# A minibinder against the heat-shock protein HslJ

The target is HslJ from Vibrionaceae: MNKSVFASVMALFLSACTNTQSVNVSENAAQESQQATMDVTKTNLQHHHWILTKVNGEPVKVVEGFLPPTLEIGEEFTANGHSGCNRYFGQAELEGDQFRVQGMGSTMMACPEPSMELEQLVTDVLSGWSKVTLTENAIMLNGNANNLEFKLQDWVY

The starting binder has 80 residues: MDFELQIQRNEEDGYFFVAVEKKDDGKKFILAIDMEEFELLDVGAFDDDDDYDEDEAREFFEENKDEIKEELEEYLEEHQ

Co-folded model of the target and the binder:
Amino acid sequence: MNKSVFASVMALFLSACTNTQSVNVSENAAQESQQATMDVTKTNLQHHHWILTKVNGEPVKVVEGFLPPTLEIGEEFTANGHSGCNRYFGQAELEGDQFRVQGMGSTMMACPEPSMELEQLVTDVLSGWSKVTLTENAIMLNGNANNLEFKLQDWVY
Amino acid sequence: MDFELQIQRNEEDGYFFVAVEKKDDGKKFILAIDMEEFELLDVGAFDDDDDYDEDEAREFFEENKDEIKEELEEYLEEHQ
Repeated sequence: MNKSVFASVMALFLSACTNTQSVNVSENAAQESQQATMDVTKTNLQHHHWILTKVNGEPVKVVEGFLPPTLEIGEEFTANGHSGCNRYFGQAELEGDQFRVQGMGSTMMACPEPSMELEQLVTDVLSGWSKVTLTENAIMLNGNANNLEFKLQDWVY
Repeated sequence: MDFELQIQRNEEDGYFFVAVEKKDDGKKFILAIDMEEFELLDVGAFDDDDDYDEDEAREFFEENKDEIKEELEEYLEEHQ
């Protein structure tokens, strides 16, 4: 009777779990609290690609196989990204440190319920006024009901 | 042209959002178009649009894709 099969299966699972965790966890959690705030201006918000990492102070829950929501602000202060299910767009507006996206629209794909719930939460924060806090590699949007924290995807470009 | 375009892009993910307003009937819809091949990725609508028709948006793209591509190429040249 050969029992080596059980040992091999356990080792492979541990390696896979470790690799998955290292991709998601170590960089985003450690650095955001240590960075100085930046001025909230249109120029400082534009031409960055932000990835949602926290909802209400807790790590975002993303369905396996889906990507976390994103935010990009581009030319003419336009806003767009992925909400967890659909791609969205709109025209951003900044008044002091208050931010919102107006004239929003999106693609209309159907997704698993957790992804649709995340989409609704993200678009609700974006379409209403939120207070912006900005650091070198993070943006926080504090809305009326929910708070979103995004991290810069890639420092290099 | 018998339509107006408002163009924005996601630079990192490499696609356009193109808001279309048709001049003849005022209908509006959104086209998501990849920046490398100028292929239609998906269609959509403004959140407050009651008249959105997906088939019409897809047909509009197919009927007008050469003109849309030209406008997108001009957009890229202007925003290098």

The site lies mostly on HslJ's strands. The binder's first strand and the loop after it meet target Asn80, His49 and the acidic Glu72 and Glu75. Its central strands cover target Arg87, Tyr88 and Phe89, while its fourth strand and the next loop follow the target backbone from Met104 to Met108.

However plausible, the structures and binding effects described here are computed, not measured. Each trial mutates the running best, initially the starting design.

## The sheet face and its flanking loops

Trial 1 puts phenylalanine in place of Gln8 and leucine in place of Phe46, and predicted affinity is far lower. Both new side chains still touch target Phe89, but Phe8 cannot make glutamine's hydrogen bond to the backbone of target Ala79. That polar link may matter, although the smaller side chain at 46 could also contribute.

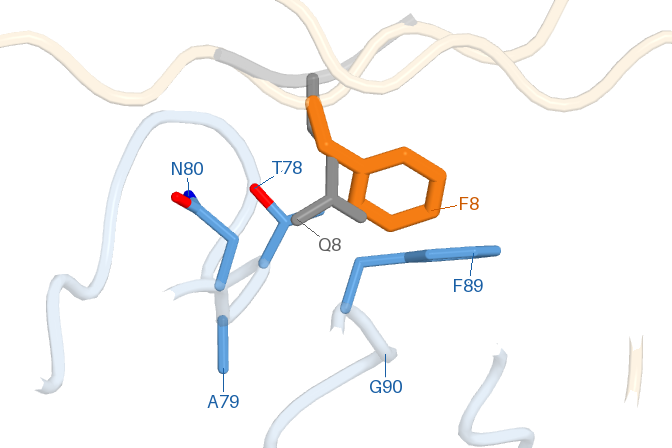
Phenylalanine (orange) in place of binder Gln8 (gray), with target residues including Thr78, Ala79 and Phe89 in blue. Only one of the repeated predictions is pictured each time, with dashes for its possible hydrogen bonds; only those that persist from model to model count as bonds in the text.

With asparagine in place of Asp13 and leucine in place of Asp47, both in loops, trial 2 underperforms in silico. Position 13 loses its faint contact with target His49. Leu47 keeps the backbone hydrogen bond to target Met104 and also reaches Gly105, while binder Tyr75 loses its bond to target Glu75. These mixed changes single out neither mutation.

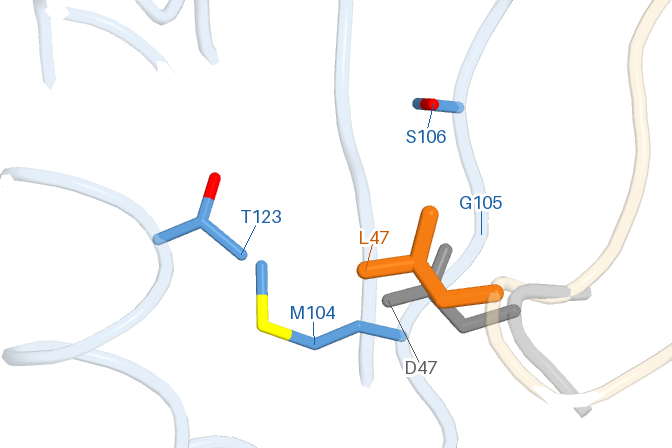
Leucine in place of binder Asp47, beside target Met104, Gly105 and Ser106.

Trial 3, with leucine in place of Glu12 and tryptophan in place of Phe17, is predicted to bind much more weakly. Trp17 covers the same target residues as before, but Leu12 gives up target Gln153 and the backbone hydrogen bond to Glu72. Binder Gln8 and Arg9 also lose hydrogen bonds, perhaps because the bulkier ring displaces the neighboring first strand.

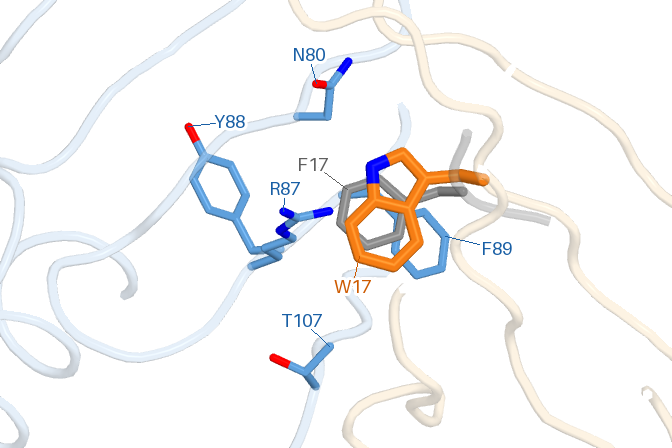
Tryptophan in place of binder Phe17, with target Asn80, Arg87, Tyr88 and Phe89.

Trial 4 sets isoleucine in place of Val43 and tyrosine in place of Gly44, and the modelled interface deteriorates sharply. The original fourth-strand residues only graze target Ser106 to Met108. The mutant cannot be placed reliably, so crowding of the paired strands by tyrosine is only a guess.

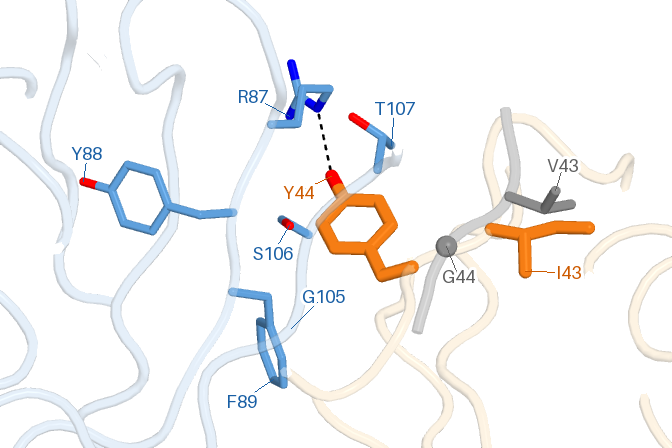
Isoleucine and tyrosine in place of binder Val43 and Gly44, near target Phe89, Ser106 and Thr107.

Tyrosine in place of Ile30 and tryptophan in place of Phe46 leave predicted affinity much lower in trial 5. Both original residues rest against target Phe89. Tyr30 stays there and adds target Gly105, but Trp46 leaves Phe89 for Gly103. The space around this target ring may not accommodate both larger side chains.

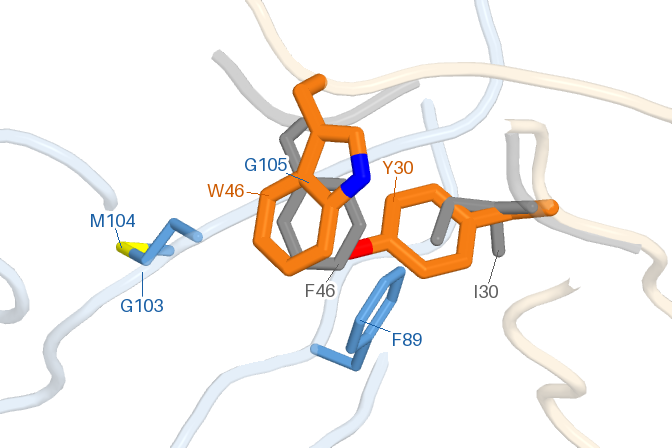
Tyrosine and tryptophan in place of binder Ile30 and Phe46, with target Phe89 and Gly103 to Gly105.

In trial 6, glutamate in place of both Gln8 and Asp13 makes the design underperform heavily in silico. Glu8 hydrogen-bonds to target Thr78 but loses Phe89 and the Ala79 backbone, while Glu13 gains a bond to target His82. Unlike glutamine, charged glutamate cannot donate a hydrogen bond to a backbone carbonyl, which may explain part of the loss.

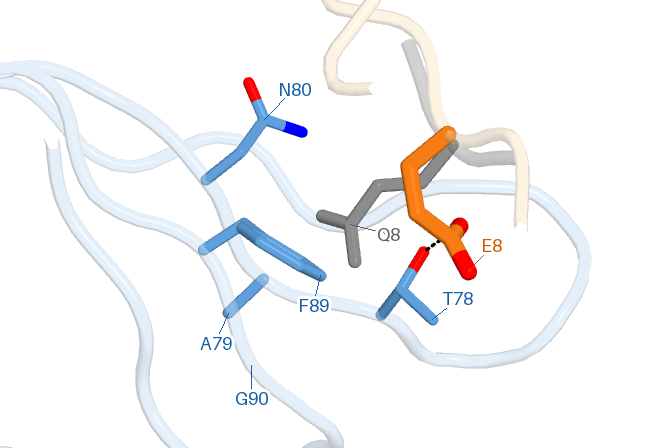
Glutamate in place of binder Gln8, beside target Thr78, Ala79 and Phe89.

Trial 7 has tyrosine in place of Phe17 and glutamine in place of Phe46, and is predicted to bind far more weakly. The new residues hydrogen-bond to the target backbone at Gly81 and Gly103, respectively, but position 46 no longer touches target Phe89. Polar groups must shed water to pair up, so these bonds may be poor compensation for aromatic packing.

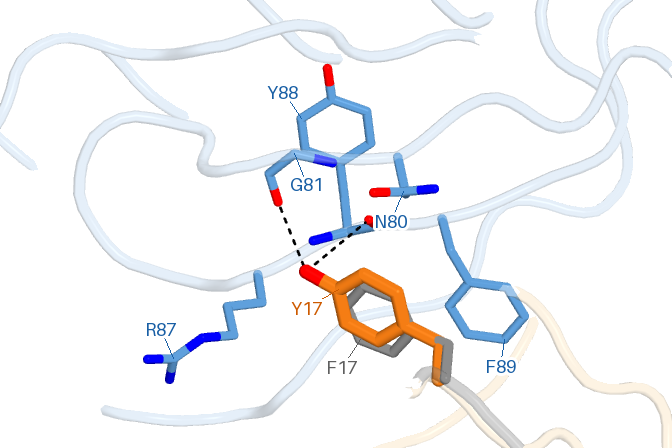
Tyrosine in place of binder Phe17, with target Asn80, Gly81 and Arg87 to Phe89.

## Around the acidic patch and the histidines

The modelled interface deteriorates greatly in trial 8, with valine in place of Leu41 and isoleucine in place of Tyr75. Originally, Leu41 brushes target Arg87, and Tyr75 reaches from the binder's helix to hydrogen-bond with target Glu75. Isoleucine's side chain cannot make that bond, but without a dependable model of the complex the cause stays open.

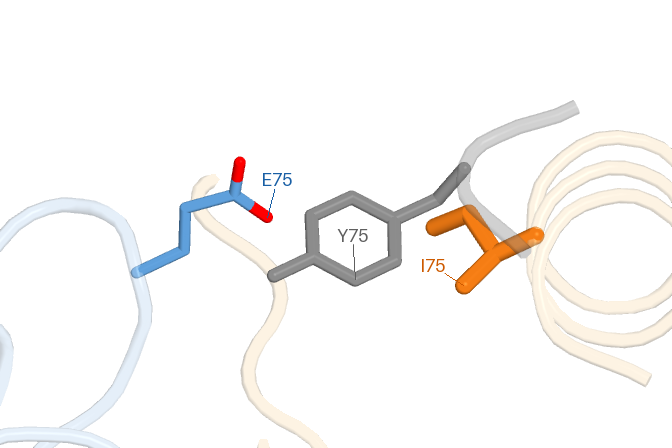
Isoleucine in place of binder Tyr75, with target Glu75.

Trial 9 uses asparagine in place of Glu11 and glutamate in place of Asp42, and predicted affinity is far lower. Asn11 removes a negative charge near target Glu72 and Glu75 but loses the hydrogen bond to target His47. Glu42 stays against target Thr107. Binder Gln8 and Tyr75 also lose hydrogen bonds, and together these losses may outweigh the relief from repulsion.

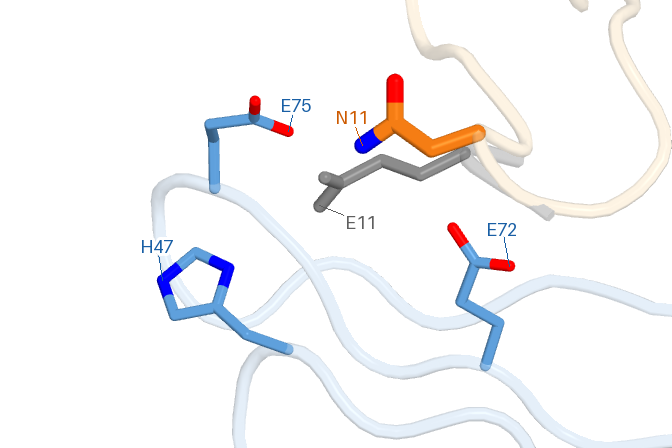
Asparagine in place of binder Glu11, near target His47, Glu72 and Glu75.

Trial 10 pairs asparagine in place of Glu11 with tyrosine in place of Leu41, and underperforms by a wide margin in silico. The binder's position is too uncertain to reveal its new contacts. Both mutated sites have appeared in earlier losses, but never alone, so neither can be blamed.

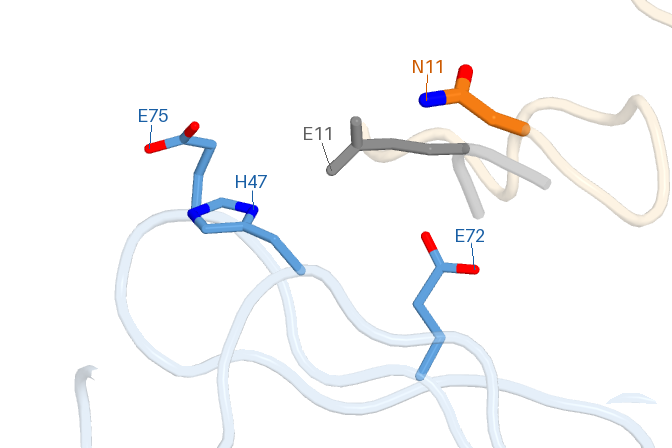
Target His47, Glu72 and Glu75 around asparagine in place of binder Glu11.

With phenylalanine in place of Glu12 and methionine in place of Phe17, trial 11 is predicted to bind more tightly and becomes the running best. Phe12 retains target His49 and the backbone bond to Glu72, and now lies against target His47, His48 and Asp154 too. A neutral ring plausibly suits histidines bordered by acids. Flexible Met17 keeps target Arg87 and Phe89 while releasing Asn80 and Tyr88, and binder Gln8 shifts its bond from the backbone of target Ala79 to that of Gly90. Both mutations carry forward, their separate contributions unknown.

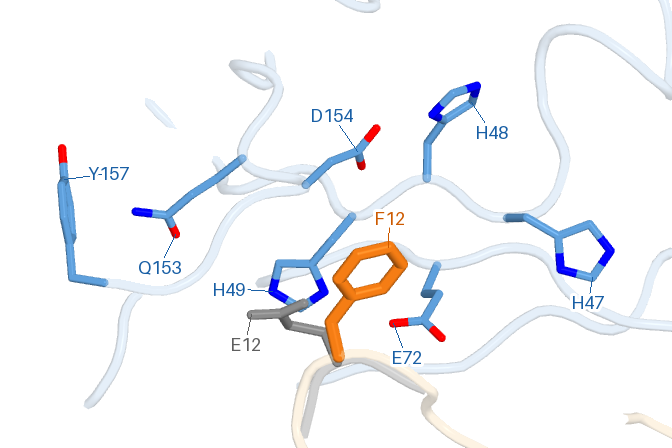
Phenylalanine in place of binder Glu12, with target His47 to His49, Glu72 and Asp154.

Trial 12 adds leucine in place of Asp47 and arginine in place of His79, and the modelled interface improves. Leu47 preserves aspartate's contacts with target Met104. On the helix, Arg79 forms salt bridges with target Glu75 and Glu76, where histidine simply leaned on Glu75. Charge pairing is the likelier explanation, since Leu47 also appears in the loss in trial 2, but neither mutation is tested alone. Both join the running best.

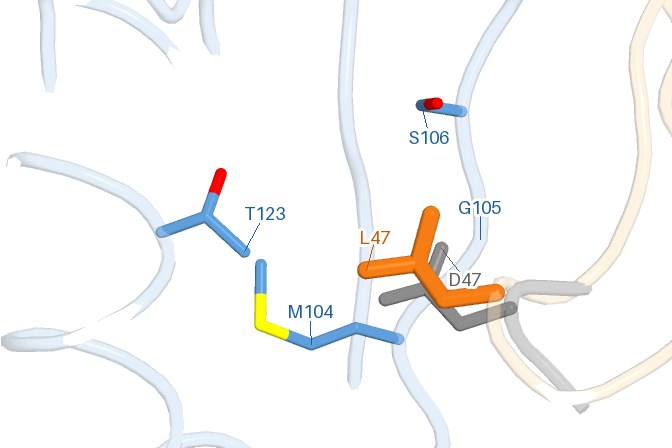
Leucine in place of binder Asp47, with target Met104 to Ser106 and Thr123.

## The first strand and its neighbors

Glutamate in place of Arg9 and aspartate in place of Tyr15 give trial 13 a much lower predicted affinity. Asp15 trades tyrosine's packing against target Arg87 for a salt bridge. Glu9, however, loses the salt bridge to target Glu75 and the backbone bond to Asn80, and binder Gln8 loses its hydrogen bonds. An acid facing the acidic patch may push the first strand away.

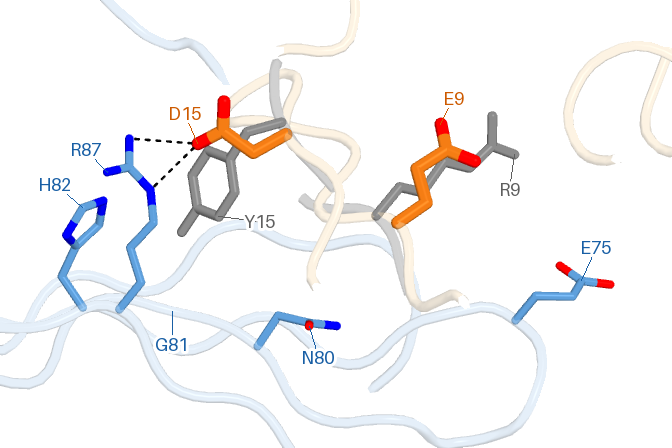
Glutamate and aspartate in place of binder Arg9 and Tyr15, with target Glu75, Asn80 and Arg87.

Trial 14 puts tyrosine in place of Arg9 and leucine in place of Glu11, leaving predicted affinity about the same. Both positions keep their backbone hydrogen bonds. Arg9's salt bridge to target Glu75 disappears, but so does Glu11's like charge nearby, and Leu11 meets target Trp155. These effects may cancel, and neither mutation is kept.

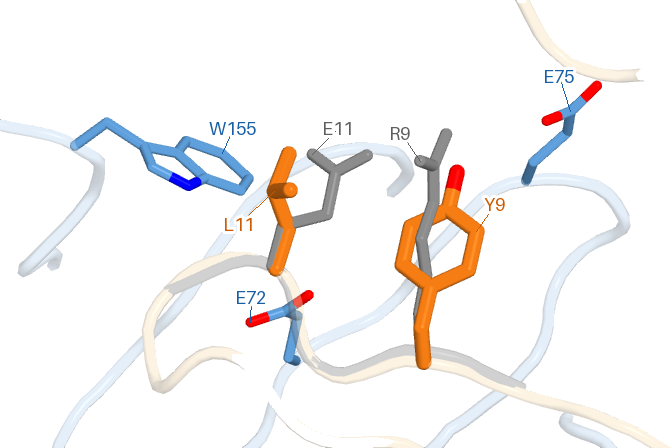
Tyrosine and leucine in place of binder Arg9 and Glu11, near target Glu72, Glu75 and Trp155.

Trial 15, with aspartate in place of Glu11 and phenylalanine in place of Tyr52, roughly matches the running best in silico and is not adopted. Asp11 keeps the backbone bond to target Glu72, with its charge now near that residue. Phe52 still touches target Met108, suggesting that the hydroxyl is dispensable. Binder Arg9, Tyr75 and Arg79 lose polar links to target Glu75, so the contacts do not readily explain the even result.

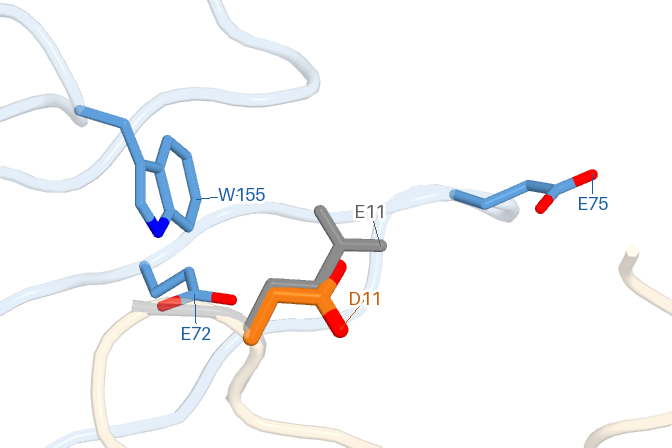
Aspartate in place of binder Glu11, with target Glu72, Glu75 and Trp155.

With arginine in place of Gln8 and tyrosine in place of Phe46, trial 16 is predicted to bind more weakly. Tyr46 keeps phenylalanine's contacts. Arg8 still lies against target Thr78 and Phe89 but lacks the hydrogen bonds to Asn80 and the Gly90 backbone, hinting that glutamine's shorter reach and amide geometry fit better.

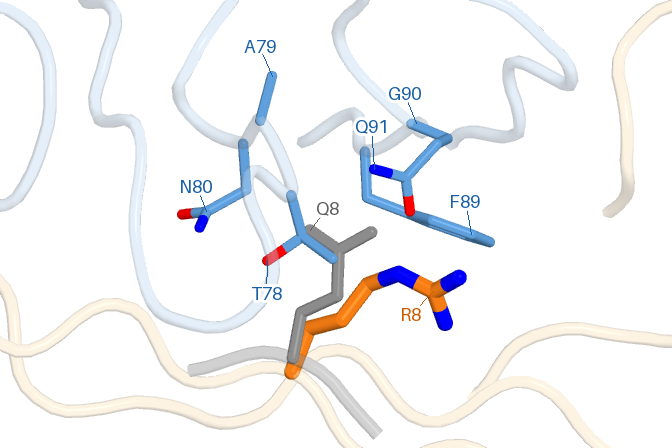
Arginine in place of binder Gln8, among target Thr78, Asn80, Phe89 and Gly90.

Trial 17 introduces histidine in place of Arg9 and aspartate in place of Phe12, and the modelled interface deteriorates severely. His9 keeps its backbone bond but forms no salt bridge with target Glu75. In the running best, Phe12 touches target His49, Gln153, Asp154 and Trp155. Asp12 retains only His49 and brings a negative charge near target Glu72, so lost packing and repulsion probably both contribute.

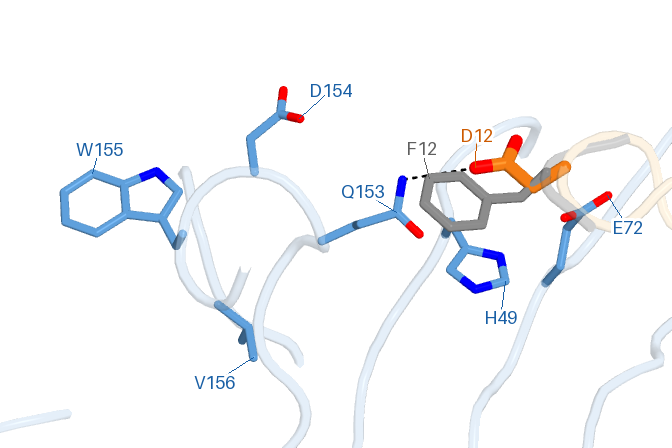
Aspartate in place of binder Phe12, with target His49, Glu72 and Gln153 to Trp155.

## The whole interface

The overall best comes from trial 12 and carries Phe12, Met17, Leu47 and Arg79. It far outperforms the starting design in silico, and its interface is predicted with confidence.

Its sequence is: MDFELQIQRNEFDGYFMVAVEKKDDGKKFILAIDMEEFELLDVGAFLDDDDYDEDEAREFFEENKDEIKEELEEYLEERQ

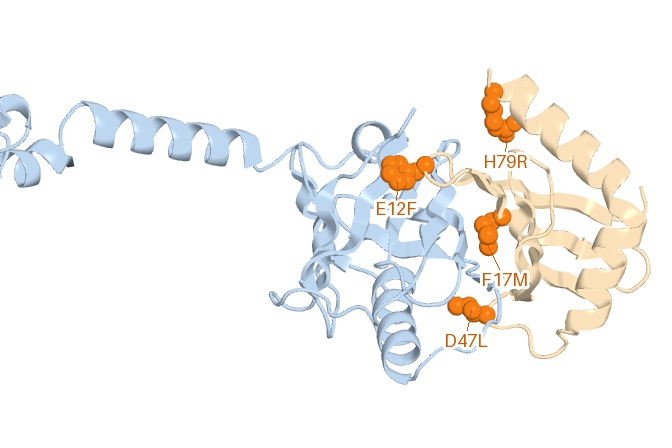
The final complex, with HslJ pale blue, the binder pale orange and the side chains that differ from the start as orange spheres.

Because every trial changes two positions, preferences at single positions remain inferences. The predictions favor a nonpolar cover for target Phe89, supplied by binder Met17, Ala19, Ile30 and Phe46, with a hydrogen-bonding glutamine alongside at position 8. They also favor an aromatic ring at binder position 12, against target His49 and Gln153 to Trp155, and a positive side chain at 79, facing target Glu75 and Glu76.

Backbone hydrogen bonds from binder positions 9, 11 and 12 hold one edge of the modelled site, and those from 43, 45 and 47 hold the other. Arginine suits position 9, though tyrosine is tolerated there together with leucine at 11, and position 52 appears to accept phenylalanine as well as tyrosine.

The predictions argue against acids at binder positions 8, 9 and 12, larger rings at 17, 30 and 46, extra bulk at 43 and 44, and trading the packing around target Phe89 for new polar contacts.